The target is a nuclear transport factor 2 family protein from Pseudomonas thermotolerans.

Target sequence: MSPMQLISETLKRLGRLHALALEEFGAAFAADYRQCVDGVELDRAGFLRHLEALRAATRYLEVRILAAASEGGQVFTHHLVEVEKTDGHRARVEVLARFQVADGLIRRCDELTRLLAGSAADRDLGSRC

Starting minibinder: GLSLREFERLMYRQLRGADRLFRALLRQLRRMTRRGDRGARRIFRAARRHQPHYREFRRDFDRMMRRLLRRERRR

This is the structural model for those sequences.
Amino acid sequence: MSPMQLISETLKRLGRLHALALEEFGAAFAADYRQCVDGVELDRAGFLRHLEALRAATRYLEVRILAAASEGGQVFTHHLVEVEKTDGHRARVEVLARFQVADGLIRRCDELTRLLAGSAADRDLGSRC
Amino acid sequence: GLSLREFERLMYRQLRGADRLFRALLRQLRRMTRRGDRGARRIFRAARRHQPHYREFRRDFDRMMRRLLRRERRR
């Protein structure tokens, strides 16, 4: 599986967060995985806890890949994350991401996010644990 | 928690890190765009549109921190 294919499939699975087996999903990430979202860093366990928190706070999550490109083991994406929170309010986040892939595993993801719709309380949706 | 100065140092370290990442992304995507990668071009254009919003956030944060530090100076 190419780095591009791995990231595309990973983001599609993330869009199915409410049906996702997080232990199995976590196997796609290196044990020393680091994620940086707007300067906030998470390790692999922190990232998985973030996904648990996001699943608990939302009824629905959708990921739309708008553009992707790869160079070597790096994959760049421009994607949207749309959520409906448990109270029925919606938020939409624009994401610019760079993934680093090695040995068939995701080793790092660096994200810059911009809240397009929602309240100020939604600014940490991408890093909330 | 953190004192105001500790919070300031942490937040500026994170903002500098995000700024370095943003510049690295633009440089790499520009190079890929020049080689004809259409996906990279779309991402590069989106990143260019993101840049003014990031700069505005940074300026607003700077103003907020200056105001807060002036108030605490009398402690």

Every structure and effect described here is computed rather than measured, resting on a model's assessment of the predicted interface.

How do L21F in the binder's first helix and R49G in its second change affinity, starting from a design with no reliable pose or assignable contacts? They are predicted to raise it, and this variant becomes the template, the design on which further substitutions are made. Binder F21 lies against target R98, D110, E111 and L112, while binder G49 only grazes target R114. The ring plausibly covers the leucine and the carbon stems of the charged residues, though this pair cannot show which substitution matters.

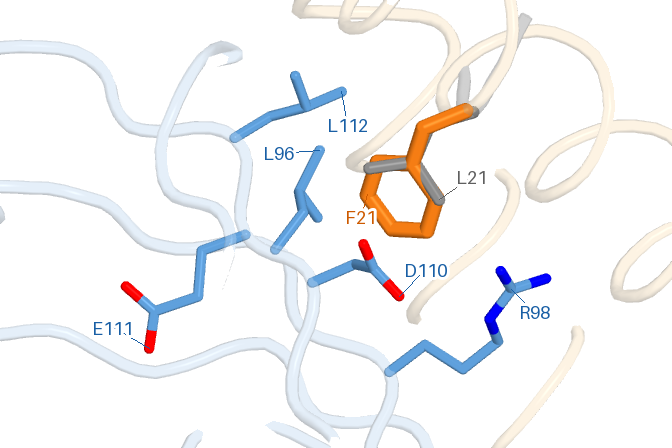
L21F beside target L96, R98, D110, E111 and L112, with the old side chain gray, the new one orange and target residues blue. Dashes in these pictures mark polar contacts in a single prediction; a bond that most other predictions lack is treated as absent in the text.

Binder Q14 rests against target G39; is Q14N expected to enhance or reduce affinity? It is expected to reduce it greatly, so Q14 stays. The binder loses its defined placement. Asparagine keeps the amide but is one carbon shorter, suggesting that reach matters here.

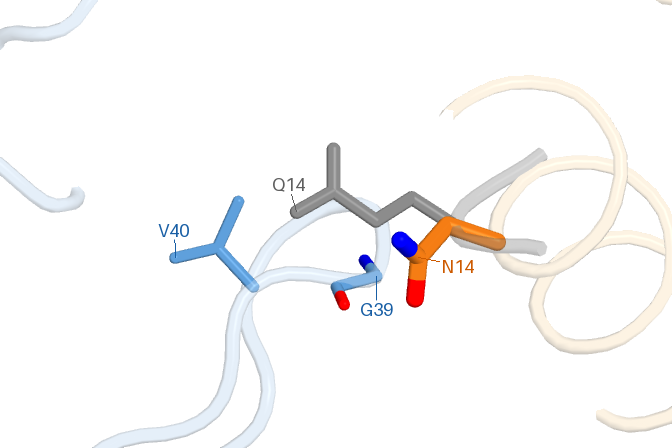
Q14N laid onto the template's pose, near target G39 and V40.

Binder Q28 hydrogen-bonds to target Q74, and both it and binder L29 touch target F76. Is the Q28T/L29R variant a stronger binder than the template? No, it is predicted to be far weaker and is dropped. No dependable pose emerges. Threonine may be too short for the hydrogen bond, and arginine may be a poor replacement for leucine's nonpolar packing.

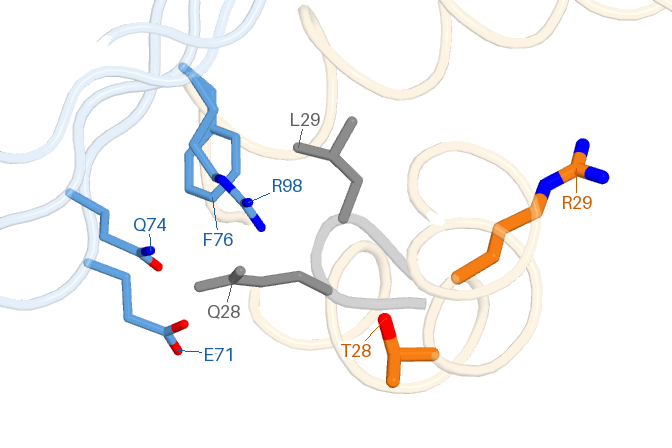
Q28T and L29R laid onto the template's pose, near target E71, Q74 and F76.

Is the effect of F22Y, at a binder ring that contacts target L112, enhancing, neutral or detrimental? It is modelled as strongly enhancing, and the variant becomes the template. Binder Y22 still contacts L112, while hydrogen bonds from binder H50 to target E94 and binder H53 to target R114 disappear. These contacts do not explain the gain, although the hydroxyl might suit a partly exposed site.

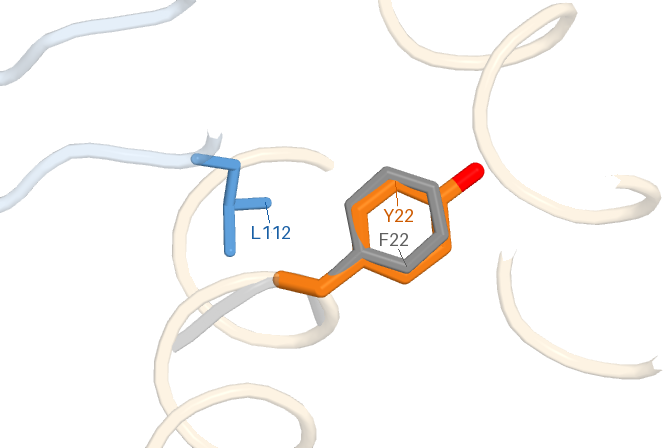
F22Y beside target L112.

Binder I43, in the second helix, sits on target A67, A68, F76, T77 and H78. How does I43A change affinity? The prediction is that it lowers it, so I43 is retained. Alanine makes no consistent contact, and the binder adopts another pose. Isoleucine's branched bulk probably anchors the helix on these strands.

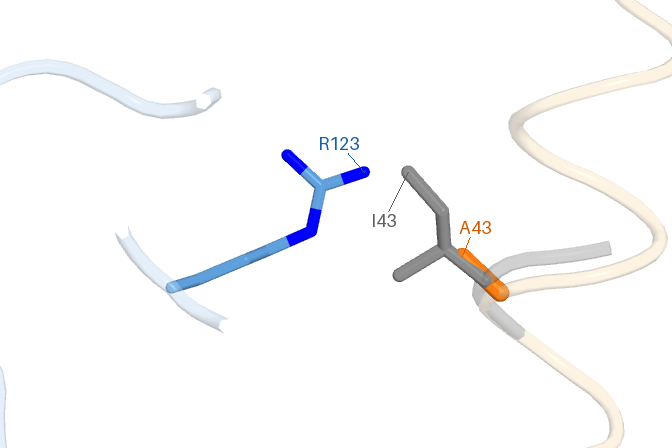
I43A with the old binder laid onto the new pose and target R123 drawn.

Binder A46 touches target H78, and binder H50 touches target L96 and R114. Are A46Q and H50E together expected to be affinity-enhancing or affinity-reducing? They are expected to be sharply reducing, and neither is kept. The binder's position becomes uncertain. Glutamine may crowd H78, or glutamate's charge may sit badly beside nonpolar L96.

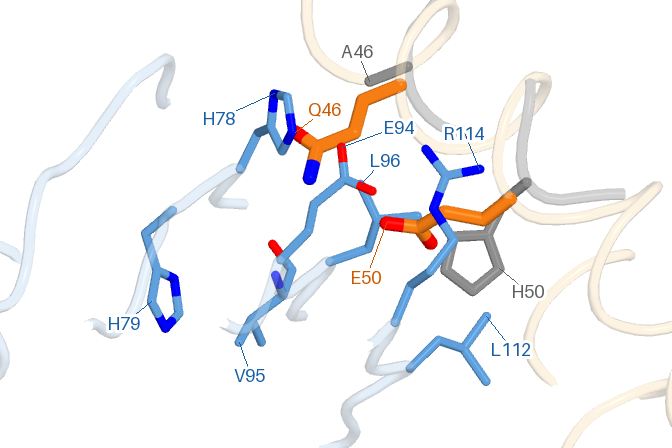
H50E and A46Q laid onto the template's pose, near target H78, E94, L96 and R114.

Binder F21 covers target R98, D110, E111 and L112, while binder G39 skims target A67, A68 and A69. Does the F21R/G39Y variant bind more strongly than the template? No, its computed binding is much weaker, and the template stands. There is no reliable pose to inspect. Losing the ring at 21 could be responsible, as could forcing a large ring into glycine's place.

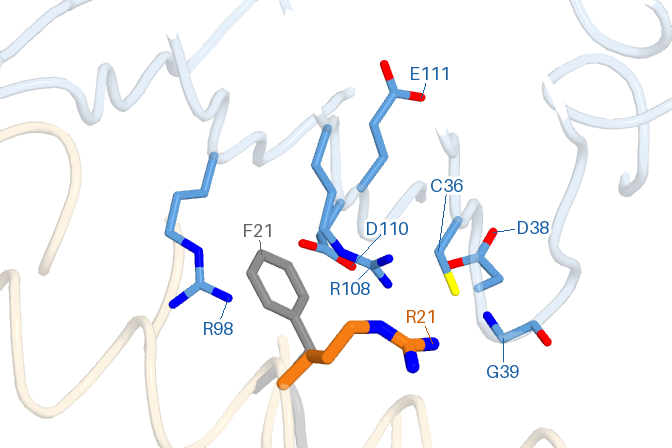
F21R laid onto the template's pose, near target D38, R98, D110 and E111.

Binder A18 meets target D38, whereas binder Y54 has no persistent target contact. Should A18L with Y54F be classed as enhancing, neutral or detrimental? The pair is predicted to be highly detrimental and is set aside. The complex loses its defined arrangement. Leucine may be too bulky and greasy beside the aspartate, but a role for the lost tyrosine hydroxyl cannot be excluded.

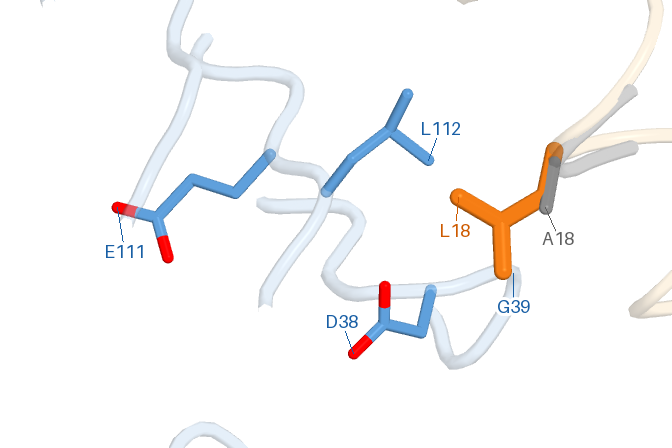
A18L laid onto the template's pose, near target D38, G39, E111 and L112.

Binder R35 forms a salt bridge with target E71, and D37 in the binder's loop brushes target A69 and S70. What do R35E and D37E do to affinity? They are predicted to lower it steeply, leaving the template unchanged. No clear docking position remains. Reversing the charge facing E71 is the likelier cause, though the milder loop substitution is not tested separately.

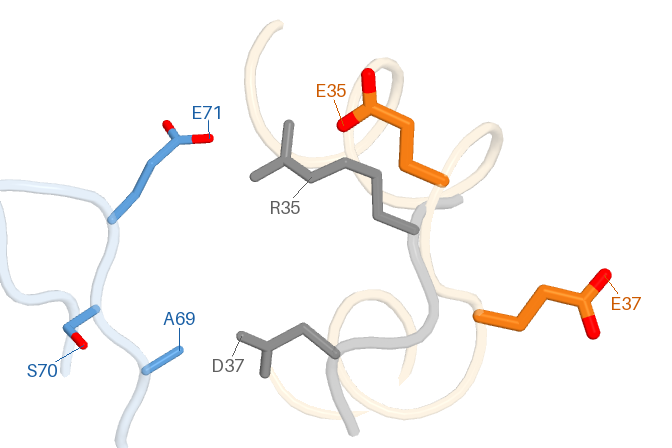
R35E and D37E laid onto the template's pose, near target A69, S70 and E71.

With binder F21 on the patch around target L112 and binder I43 on the patch around target F76, is F21R/I43L expected to enhance or reduce affinity? A large reduction is expected, and the variant is discarded. Its placement is unresolved. Both variants carrying F21R fare alike, pointing to the missing ring, but leucine's different branching at 43 could also contribute.

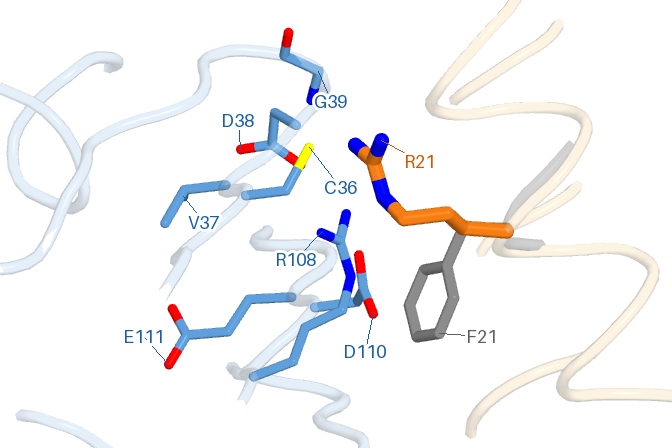
F21R laid onto the template's pose, near target D38, R108, D110 and E111.

Binder Q14 now touches target G39 and V40, and binder F21 still meets target R98, D110, E111 and L112. Is Q14R/F21D a stronger binder than the template? No, it is modelled as far weaker and is not carried forward. The pose is uncertain. Aspartate would bring negative charge toward two acidic target residues, while arginine may fit poorly where glutamine sits.

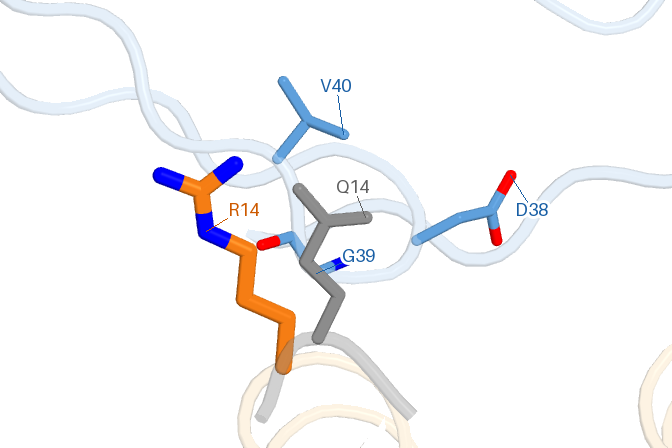
Q14R near target D38, G39 and V40.

Binder F21 and Y22 share a contact with target L112. Is restoring their starting residues, through F21L and Y22F, enhancing, neutral or detrimental? It is computed to be severely detrimental, so F21 and Y22 stay. Like the starting design, this variant has no settled pose. Only R49G distinguishes the two, so that substitution appears insufficient to establish the interface.

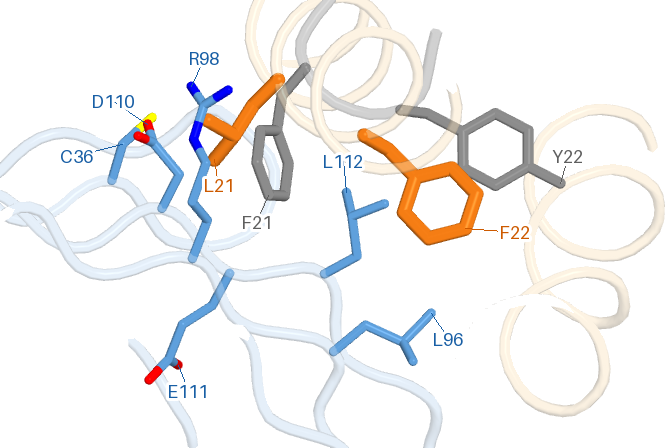
F21L and Y22F laid onto the template's pose, near target R98, D110, E111 and L112.

How does Y22W, which enlarges the binder ring resting on target L112, change affinity? It lowers predicted affinity greatly, and tyrosine remains. Tryptophan still touches L112; binder H53 regains its hydrogen bond to target R114, and binder Q14 loses target V40. The larger ring may shift the helices. Since tyrosine also outperforms phenylalanine, both its size and its hydroxyl seem to matter.

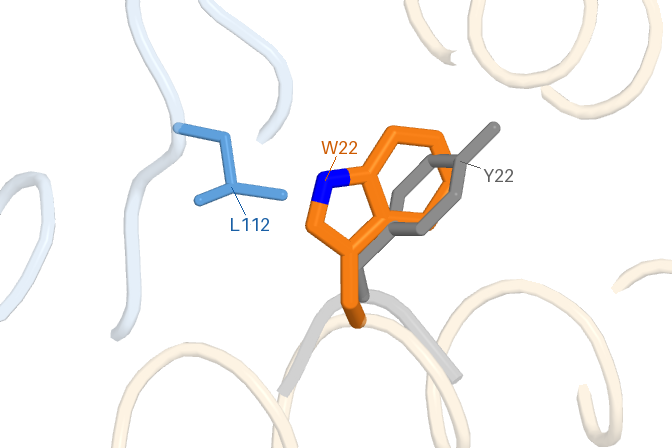
Y22W beside target L112.

Binder R31 makes a salt bridge with target E71, and binder H50 leans on target L96 and R114. Is R31S/H50K expected to enhance or reduce affinity? It is expected to reduce it, so the template holds. Serine has no lasting target contact, and lysine keeps L96 but loses R114. Binder A47 gains target L96, while binder Q14 loses target V40. The missing salt bridge, or repulsion between lysine and R114, could explain the decline.

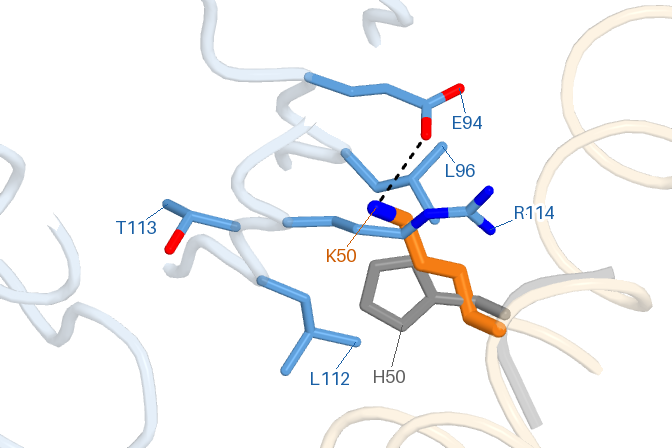
H50K near target E94, L96, L112 and R114.

Binder H50 contacts target L96 and R114, while binder F57 scarcely reaches target R123. Is the H50M/F57Y variant a stronger binder than the template? Yes, it is predicted to be stronger and becomes the template. Binder M50 nestles among target E94, L96, L112 and R114, binder Y57 rests on target R123, and binder L25 gains target L96. Flexible, uncharged methionine may fill this site better than histidine, and tyrosine may suit the arginine, but their contributions cannot be separated.

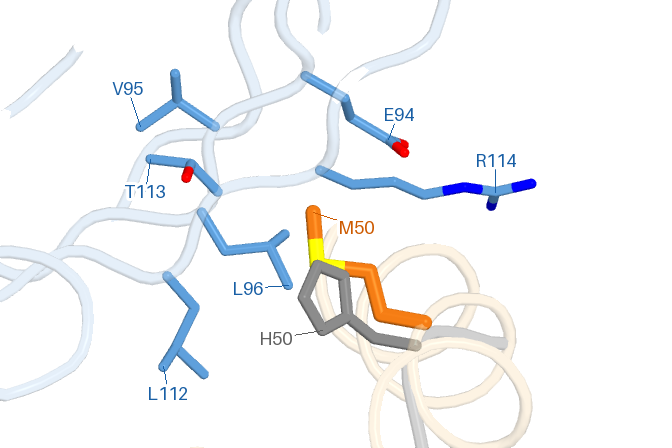
H50M near target E94, L96, L112 and R114.

Binder F21 retains its contacts with target R98, D110, E111 and L112. Is F21L alone enhancing, neutral or detrimental? It is predicted to be strongly detrimental, and F21 is kept. The binder no longer docks reliably, even with its Y22, M50 and Y57 present. This isolates the importance of position 21, where leucine probably cannot match a broad, flat ring.

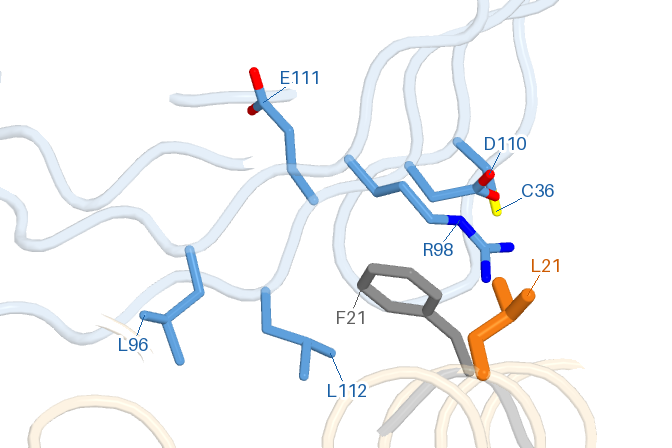
F21L laid onto the template's pose, near target R98, D110, E111 and L112.

The best design overall carries L21F, F22Y, R49G, H50M and F57Y, and is predicted to bind far better than the start, with a well-defined interface.

Its sequence: GLSLREFERLMYRQLRGADRFYRALLRQLRRMTRRGDRGARRIFRAARGMQPHYREYRRDFDRMMRRLLRRERRR

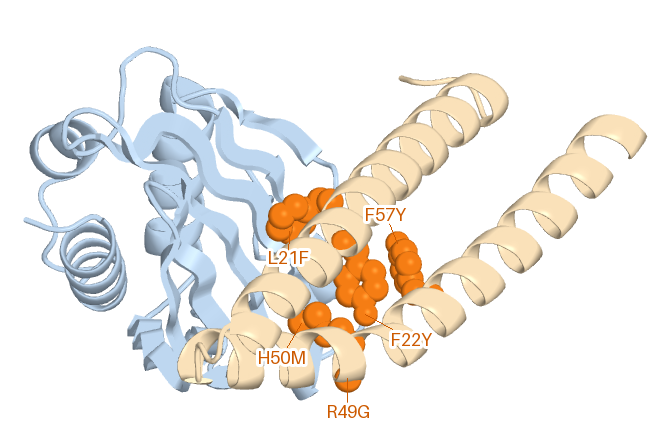
The whole final complex, with the target pale blue, the binder pale orange and side chains that differ from the start as orange spheres.

What does this target want from a binder? On the first helix, the predictions favor phenylalanine at 21 and tyrosine at 22 around target L112, with glutamine at 14 reaching target G39 and V40. The favored design also sets nonpolar L25, L29 and M32 against target F76. Its Q28 hydrogen-bonds to target E71 and Q74, and its R35 pairs with E71.

On the second helix, the predictions favor isoleucine's bulk at 43. Paired substitutions give less direct support for a small residue at 46, methionine at 50 and tyrosine at 57. In the final model, binder Y54 also hydrogen-bonds to target D38 and the backbone of target T113.

The predictions argue most clearly against losing the ring at binder position 21, using phenylalanine or tryptophan at 22, and shortening 14 or 43. More tentatively, they discourage added bulk at 18, 39 or 46, charged residues at 29 or 50, and removing the positive charges that face target E71.